Interviewer: The target is a phosphohydrolase from a Lachnospiraceae bacterium.

Target sequence: MATYLKTYSGLKLDPVHPEEKDICIRDIAHALSLVCRGNGQTTHFYSVGQHCLNCEREAFTRGYDKRIRLACLLHDAAEAYMSDLIRPIKVMMPEYSVMESRLLNVIFNKYGLSDLSEEEWKLVKEIDDVLLEVDLAELLKEPAPEHGYRCLKWPDISFRPFTEVEEAYIKKAEELGVLAE

Starting antibody Fv, numbered sequentially along each chain: VH: DVQLQESGPSLVKPSQTLSLTCSVTGDSISEDPWSWIRKFPGNRLEYMGYVGSEGKTHYNPSLKSRISITRDTSKNQYYLDLNSVTTEDTATYYCANGAHAYWGQGTLVTVSA VL: DIVLTQSPATLSVTPGNSVSLSCRASQSVFRQLHWYQQKSHESPRLLIKAAKKLESGIPSRFSGSGSGTDFTLSINSVETEDFGMYFCQQLLFRPDTFGGGTKLEIK

The two are predicted to dock like this:
């Protein structure tokens, strides 16, 4: 019985006991560009990869430094290996959240974010929540927020072919100091 | 280079509608929020509202019944209409992009009989 | 609405000295706090975004600090062109709100 995920680049990652040697940015970018948000219930395909690019762009517009921008780009990177489990189900599966956090910590360690402070994480979370308001209203047809949208830069929520998202994700990671290998 | 330019009347009578135009060059107004802000005598600044993607708007609740912000993306212009003005609406009116990094020069509008 | 309280309302300084201007928010705005300079008959000029990020083209004698509710704009060695009004703005909660301003004037 296989105890690993064979990745796009040919690496073998055990998602329960992940190691940095089995993680690379090309696999993350490729997989995230194909993982749908909202369990596919959005009006059109909108990937986790595209969402992460939008979070990074909002961080840049807000004037946050490269480490916060990279944290925004990578904040959902564990989903490249574990998929995007919807919250009503995830809250019933605490072991899933433990494994997800462990994997994300390994990814963050690999890319120099192991010392991200609690305050810095709150900045990333706040951006994610602001962009979630857009997703809910525009892609899941919930009412627009009465307080208005809080993003400073309108996210690109249009349909994009996954190869464009993958290329943009890799390019952005390289700009932020990640070596693509 | 993003540039914003306000235009419109400098004098408006009470109870009339104040109407201003913001002309934008160097960026498209089609997706991002674009704002109106005013500065009263005595140096108090007030955010009035924005228009953004698909013409979606948000207005300061203090102005909601009187304000309308619209746009024409083919001209790359957006507009302010403020209804039923009083002398308390006398201010310098600015347009600005959503991050407020770029501001127009401002236009003083006086409301008096 | 988030209230931003700036102090002092007026600050008199001799050129060459350093000053600090305060902005306090009625609740946390994290780092979503901008600082502007406005001279007579000019539009506001963005100096600092996100509490700490110096805008391009702004002299390095300007700096910002703080997060949450308490923010400071510092000017090291004030120059004659620095006199005017200074405003803080929060952009996290709608409606966006501004502080009442600090007038920096020559002593």
């Amino acid at each position: 019985m296989a105890t690993y995920l064979k990745t796009y680049s040919g690496l073998k990652l055990d998602p329960v006991h992940p190691e940095e040697k089995d993680i690379c940015i090309r696999d993350i970018a490729h997989a995230l560009s194909l993982v749908c948000r909202g369990n596919g219930q959005t009006t059109h395909f909108y990937s986790v990869g595209q969402h992460c690019l939008n979070c990074e762009r909002e961080a840049f517009t807000r004037g946050y430094d490269k480490r916060i921008r990279l944290a925004c780009l990578l904040h959902d990177a564990a989903e490249a290996y574990m998929s995007d489990l919807i919250r009503p189900i995830k809250v019933m599966m605490p072991e899933y959240s433990v494994m997800e956090s462990r994997l994300l910590n390994v990814i963050f360690n690999k890319y120099g974010l192991s010392d991200l402070s609690e305050e810095e994480w709150k900045l990333v979370k706040e951006i994610d929540d602001v962009l979630l308001e857009v997703d809910l209203a525009e892609l899941l047809k919930e009412p627009a927020p009465e307080h208005g949208y809080r993003c400073l830069k309108w996210p690109d929520i249009s349909f994009r072919p996954f190869t464009e998202v993958e290329e943009a994700y890799i390019k952005k990671a390289e700009e932020l100091g990640v070596l693509a290998e | 280079d993003v540039q914003l330019q306000e235009s419109g009347p400098s004098l408006v009578k009470p109870s009339q509608t104040l109407s201003l135009t913001c002309s934008v060059t160097g960026d498209s107004i089609s997706e991002d929020p674009w704002s109106w802000i005013r500065k009263f005598p005595g140096n108090r600044l007030e955010y009035m509202g924005y228009v953004g993607s698909e013409g979606k708007t948000h207005y300061n609740p203090s102005l909601k019944s009187r304000i309308s912000i619209t746009r024409d993306t083919s001209k790359n212009q957006y507009y302010l209409d403020l209804n039923s003005v009083t002398t308390e609406d006398t201010a310098t009116y600015y347009c600005a992009n959503g991050a407020h990094a770029y501001w127009g020069q401002g236009t003083l509008v006086t409301v008096s009989a | 609405d988030i209230v931003l309280t700036q102090s002092p309302a007026t600050l008199s300084v001799t050129p060459g000295n350093s000053v600090s201007l305060s902005c306090r928010a009625s609740q946390s705005v994290f780092r979503q706090l901008h600082w502007y300079q406005q001279k007579s008959h000019e539009s506001p000029r963005l100096l600092i975004k996100a509490a700490k990020k110096l805008e391009s083209g702004i002299p390095s004698r300007f700096s910002g600090s703080g997060s949450g509710t308490d923010f400071t704009l510092s000017i090291n060695s004030v120059e004659t062109e620095d006199f005017g009004m200074y405003f803080c703005q929060q952009l996290l909660f709608r409606p966006d709100t501004f502080g009442g301003g600090t007038k920096l004037e020559i002593k």

All structures and binding effects here are computed, and none is measured.

The first step is heavy-chain Pro33→Asn. Does it gain or lose affinity?

Designer: It gains a great deal of predicted affinity and becomes the running best. Proline in CDR-H1 only grazes the target's Cys151 and Leu152, while asparagine hydrogen-bonds to the Leu152 backbone. The pose shifts too, and heavy-chain Asp32 loses its salt bridge to the target's Lys153, so the new bond may be only part of the explanation.

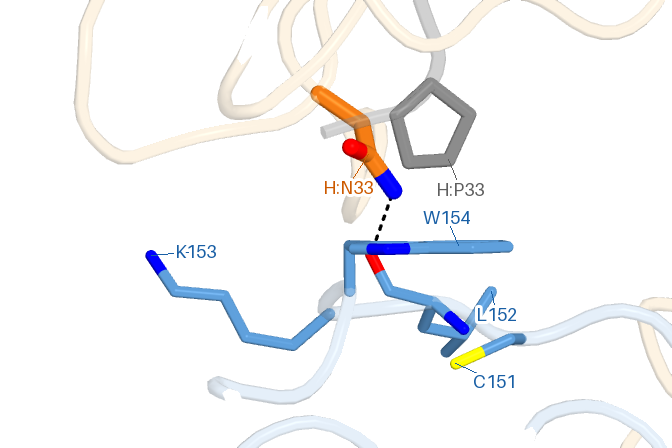
Heavy-chain Pro33→Asn by target residues Cys151 to Trp154, with the old side chain gray, the new orange and the target blue. Only one of the repeated predictions is pictured each time, with dashes for its possible hydrogen bonds; the description keeps to bonds found in a majority of the models.

Interviewer: True or false: light-chain Asp96→Thr binds about as well as the running best.

Designer: False; predicted binding is far worse. This CDR-L3 aspartate forms a salt bridge with the target's Arg150. The threonine variant has no reliable pose, plausibly because that charge pairing is gone.

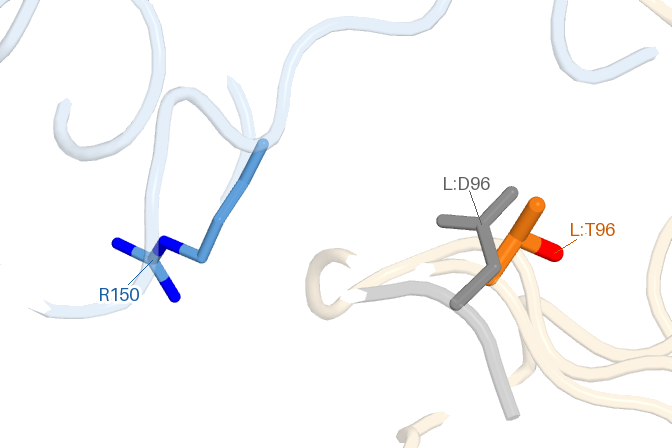
Light-chain Asp96→Thr beside the target's Arg150.

Interviewer: How does light-chain Leu92→Asp rank against the running best?

Designer: Far below it in predicted binding. The CDR-L3 leucine rests against the target's Glu126 and Tyr149. Aspartate would remove that greasy surface and put a negative charge beside a glutamate, though the pose is too uncertain to confirm this.

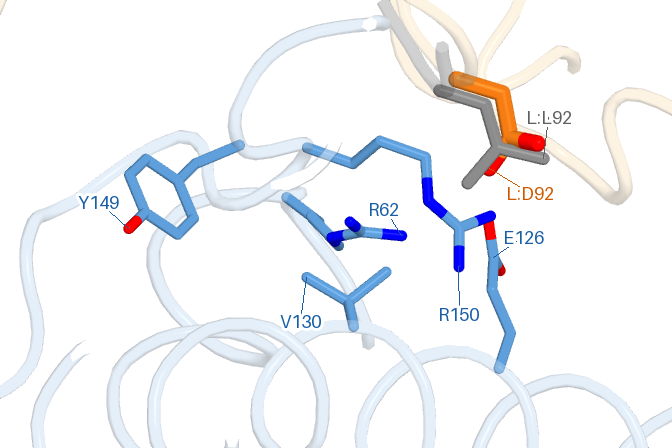
Light-chain Leu92→Asp near the target's Glu126, Tyr149 and Arg150.

Interviewer: Does heavy-chain Gly52→Ser weaken or strengthen the association?

Designer: It strengthens it in the prediction, and we keep it. Glycine in CDR-H2 makes no lasting contact, whereas serine lies against the target's Trp154, apparently filling a small gap. Heavy-chain Glu54 also reaches that ring, and heavy-chain His100 gains a hydrogen bond to the target's Arg150.

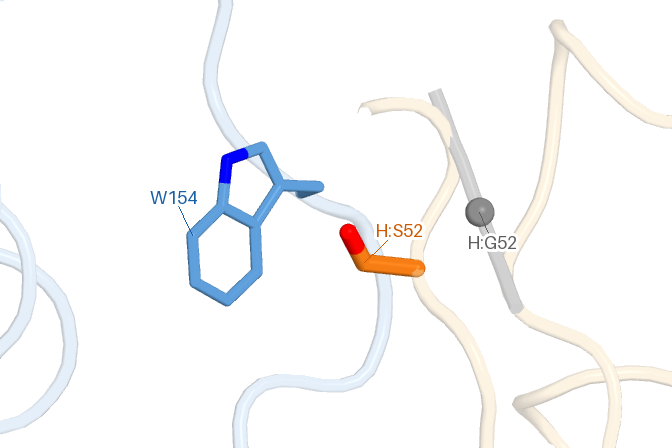
Heavy-chain Gly52→Ser beside the target's Trp154.

Interviewer: Do light-chain Ala50→Asn and Leu91→Arg together improve affinity?

Designer: No, predicted affinity drops sharply. The CDR-L2 alanine skims the target's Arg62 and Tyr64, while the CDR-L3 leucine contacts its Leu152 and bonds to Arg62 through the backbone. No dependable pose emerges for the variant. Crowding or charge repulsion is possible, but neither change can be singled out.

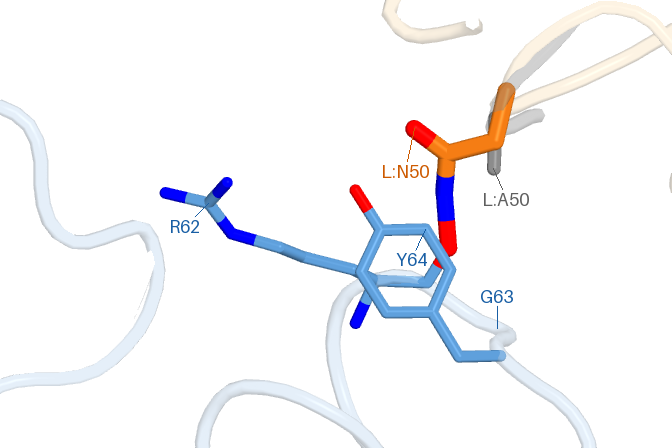
Light-chain Ala50→Asn by the target's Arg62, Gly63 and Tyr64.

Interviewer: I only have budget for better binders. Does light-chain Lys53→Thr qualify?

Designer: It doesn't; predicted binding is about flat, so lysine stays. Both residues touch the target's Gly63 from CDR-L2. Threonine adds a hydrogen bond to that backbone, with no evident benefit.

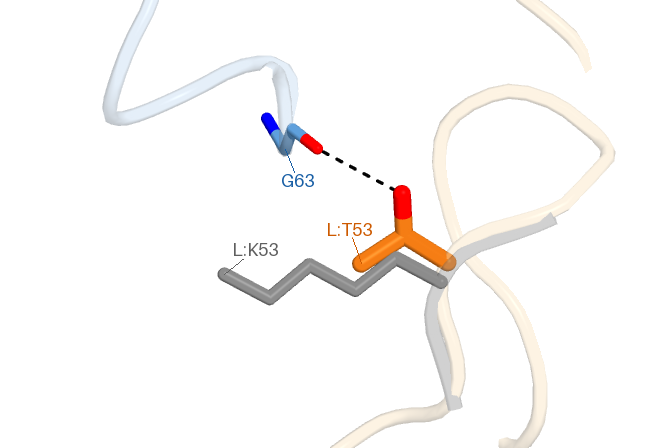
Light-chain Lys53→Thr beside the target's Gly63.

Interviewer: Tell me whether light-chain Gln32→Asn with Arg94→Asn gains or loses affinity.

Designer: It gains predicted affinity, and both changes carry forward. In CDR-L1, Asn32 keeps glutamine's hydrogen bonds to the target's Arg62 and Tyr64 and adds one to Glu126. In CDR-L3, Asn94 gives up arginine's salt bridge to the target's Glu133 and several loop contacts, but bonds to the Glu146 backbone and retains a backbone pairing with Gly148. Heavy-chain Asp32 also regains its salt bridge. The credit belongs to the pair.

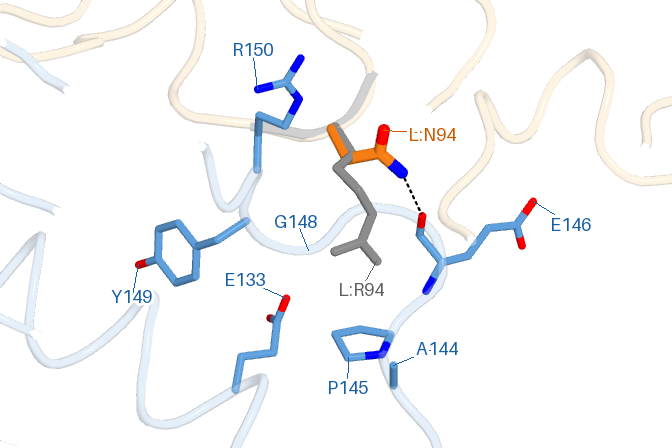
Light-chain Arg94→Asn near the target's Glu133, Glu146 and Gly148.

Interviewer: True or false: heavy-chain Glu54→Thr with light-chain Phe30→Leu leaves binding about the same.

Designer: False; it is predicted to bind better and becomes the running best. In CDR-H2, threonine removes a negative charge near the target's Asp156 and adds a hydrogen bond to Trp154. In CDR-L1, phenylalanine contacts only the target's Lys122, while leucine also covers Leu123 and Glu126 on that helix. Either change could be responsible.

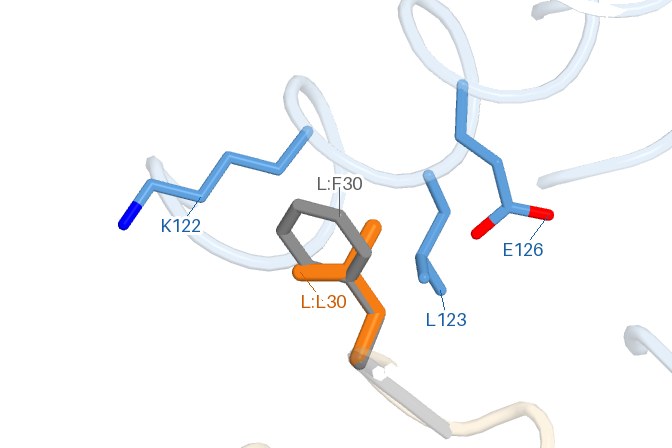
Light-chain Phe30→Leu by the target's Lys122, Leu123 and Glu126.

Interviewer: Where does heavy-chain Asn33→Lys with light-chain Phe93→Ile rank?

Designer: Far below the running best in predicted binding. Asn33 by now bonds to the backbone of the target's Cys151, Leu152 and Trp154. The longer lysine bonds to Tyr149 and Cys151 instead. In CDR-L3, isoleucine loses phenylalanine's contact with the target's Tyr149. Both changes disturb the hold on one loop, and either may be costly.

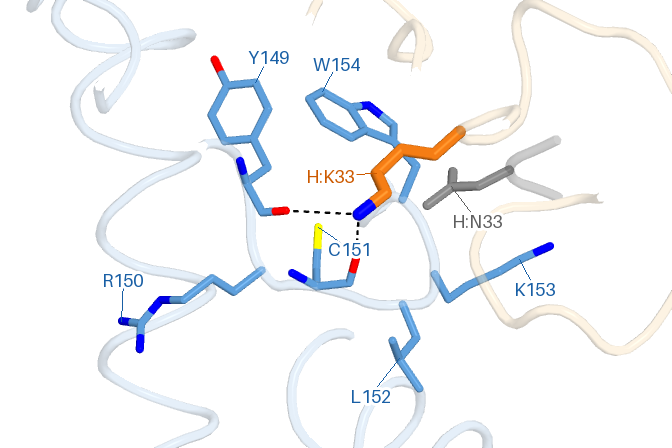
Heavy-chain Asn33→Lys along target residues Tyr149 to Trp154.

Interviewer: Does heavy-chain Ser53→Trp with light-chain Arg31→Ile weaken or strengthen the association?

Designer: It weakens it, by prediction. Serine in CDR-H2 only brushes the target's Trp154, whereas tryptophan bonds to that backbone and contacts Lys153 and Asp156. Isoleucine in CDR-L1 keeps arginine's contact with the target's Leu123 and adds Tyr64. However, heavy-chain Asn33 and Thr54 each lose a hydrogen bond, so the new contacts may come at the expense of better ones.

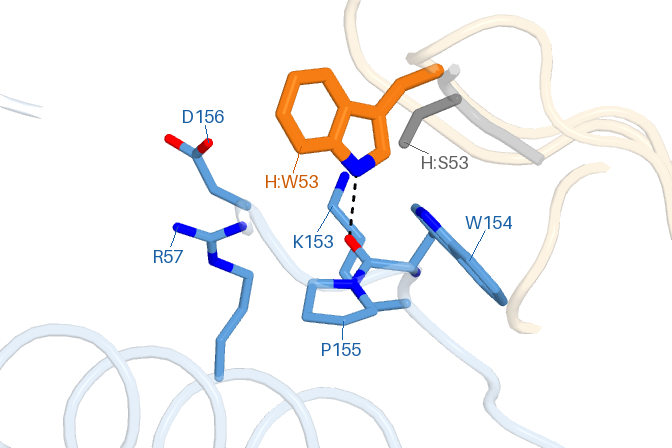
Heavy-chain Ser53→Trp near the target's Lys153, Trp154 and Asp156.

Interviewer: Does light-chain Asn32→Val improve affinity?

Designer: No, predicted affinity falls. Valine touches the target's Arg62 but cannot replace asparagine's hydrogen bonds to Arg62, Tyr64 and Glu126. This spot seems to need a polar side chain.

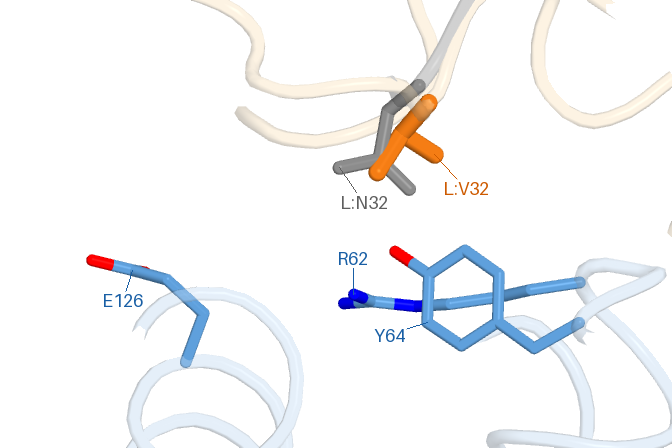
Light-chain Asn32→Val by the target's Arg62, Tyr64 and Glu126.

Interviewer: Does light-chain Leu30→Gly with Leu92→Phe earn a place in my budget?

Designer: It doesn't; predicted binding goes down. Glycine gives up nearly all of leucine's contact with the target's helix. Phe92 keeps the old contacts and adds the target's Val130, while heavy-chain Tyr50 and Thr54 lose hydrogen bonds. I suspect the lost helix packing, but neither change is tested alone.

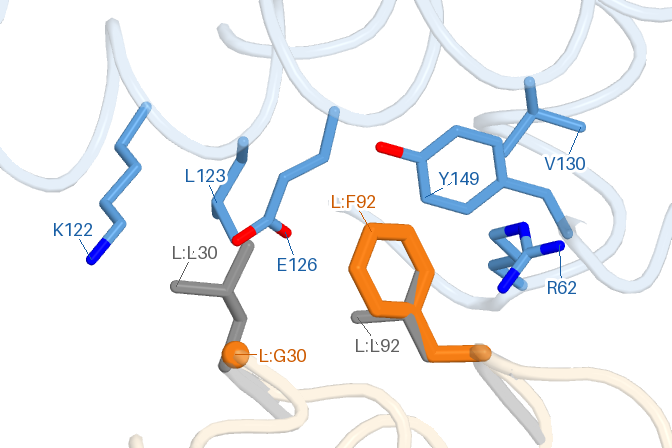
Light-chain Leu30→Gly and Leu92→Phe near the target's Lys122, Leu123, Glu126, Val130 and Tyr149.

Interviewer: Does light-chain Asn94→Phe gain or lose affinity?

Designer: Neither; predicted affinity is about unchanged, and asparagine stays. Phenylalanine trades the bond to the target's Glu146 for packing against Arg150, and a few heavy-chain contacts drop away. Arginine, asparagine and phenylalanine all keep the backbone pairing with the target's Gly148, which may explain the tolerance here.

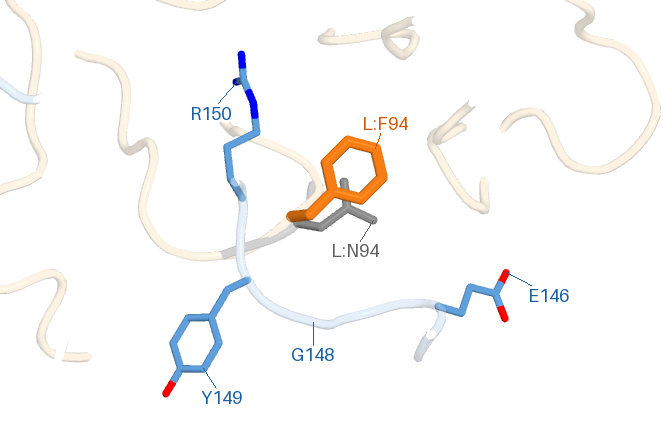
Light-chain Asn94→Phe near the target's Glu146, Gly148 and Arg150.

Interviewer: True or false: light-chain Asp96→Tyr and the running best bind about equally.

Designer: False; the variant is predicted to bind far worse. Tyrosine contacts the target's Leu152 and abandons the salt bridge to Arg150. Two quite different neutral replacements now fare badly, which points to the negative charge.

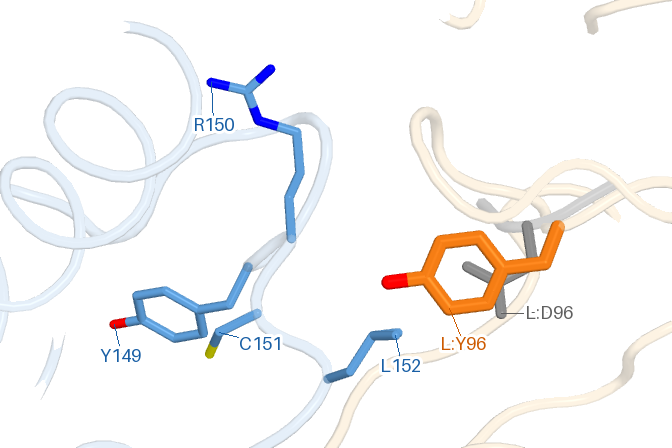
Light-chain Asp96→Tyr by the target's Arg150 and Leu152.

Interviewer: How should light-chain Leu30→Ile be ranked?

Designer: About level with the running best in predicted binding, so leucine remains. Isoleucine keeps the contact with the target's Glu126 but loses Lys122 and Leu123. Leucine's wider reach therefore seems dispensable.

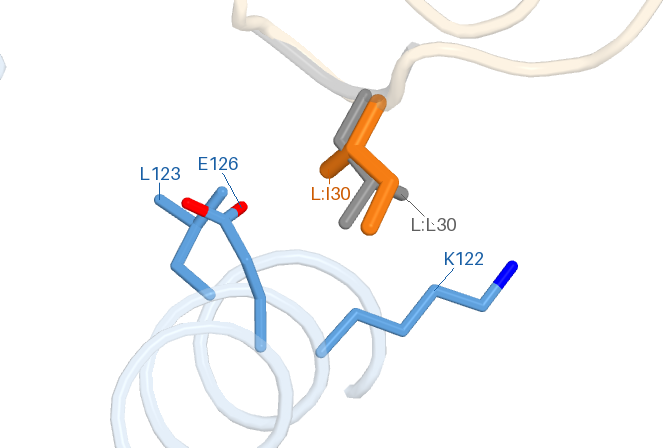
Light-chain Leu30→Ile by the target's Lys122, Leu123 and Glu126.

Interviewer: Does heavy-chain Asp32→Glu with Ser52→Arg weaken or strengthen the association?

Designer: It is predicted to weaken it. Glutamate preserves the salt bridge to the target's Lys153, and arginine, like serine, lies against Trp154. But heavy-chain Thr54 loses its hold on that ring, and heavy-chain Tyr50 its bond to the target's Cys151. The longer side chains may displace their neighbours, though their effects can't be separated.

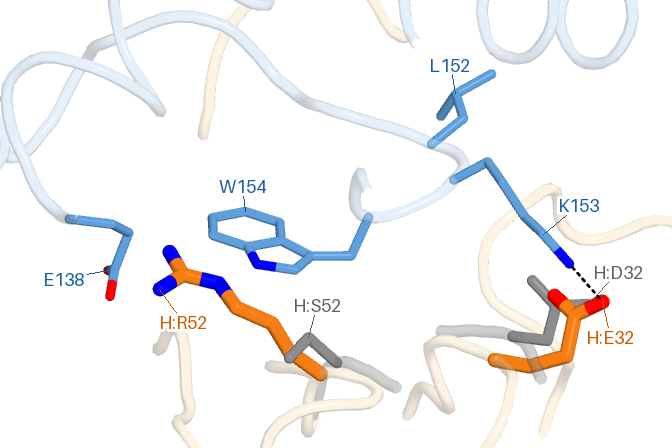
Heavy-chain Asp32→Glu and Ser52→Arg near the target's Lys153 and Trp154.

Interviewer: Does light-chain Asn32→His improve affinity?

Designer: No, predicted affinity drops. Histidine bonds to the target's Arg62 and Tyr64 and packs against both, but misses Glu126. Of the four residues seen here, only asparagine bonds to all three, suggesting that polarity alone isn't enough.

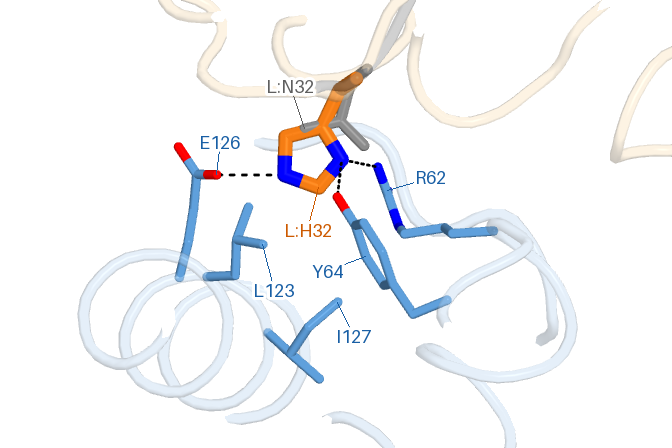
Light-chain Asn32→His by the target's Arg62, Tyr64 and Glu126.

Interviewer: Which design is best overall?

Designer: The one from step eight, with heavy-chain Pro33→Asn, Gly52→Ser and Glu54→Thr, and light-chain Phe30→Leu, Gln32→Asn and Arg94→Asn. It is predicted to bind far better than the start, with a confidently modelled interface.

Its sequence is: VH: DVQLQESGPSLVKPSQTLSLTCSVTGDSISEDNWSWIRKFPGNRLEYMGYVSSTGKTHYNPSLKSRISITRDTSKNQYYLDLNSVTTEDTATYYCANGAHAYWGQGTLVTVSA VL: DIVLTQSPATLSVTPGNSVSLSCRASQSVLRNLHWYQQKSHESPRLLIKAAKKLESGIPSRFSGSGSGTDFTLSINSVETEDFGMYFCQQLLFNPDTFGGGTKLEIK

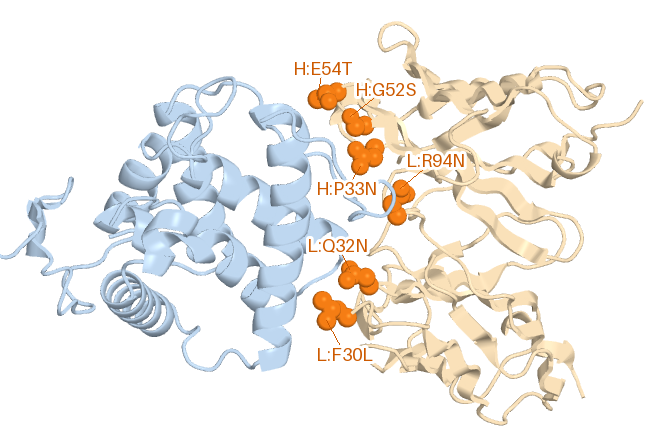
The final complex, with the target pale blue, the binder pale orange and side chains that differ from the start as orange spheres.

Interviewer: What does this target want from a binder?

Designer: The predictions favor a close polar fit along the target's loop from Glu146 to Trp154. Heavy-chain Asn33 bonds to its backbone, light-chain Asp96 supplies a negative charge for Arg150, and small heavy-chain residues, Ser52 and Thr54, sit against Trp154.

On the neighbouring surface, they favor light-chain Asn32 linking the target's Arg62, Tyr64 and Glu126, with hydrophobic residues at light-chain positions 30 and 92. Light-chain positions 53 and 94 look more forgiving.

They argue against neutralising light-chain Asp96, putting an acid at light-chain position 92, or replacing light-chain Asn32. Less certainly, since the evidence comes from paired changes, they discourage long or bulky side chains at heavy-chain positions 33, 52 and 53, where existing hydrogen bonds seem easy to disturb.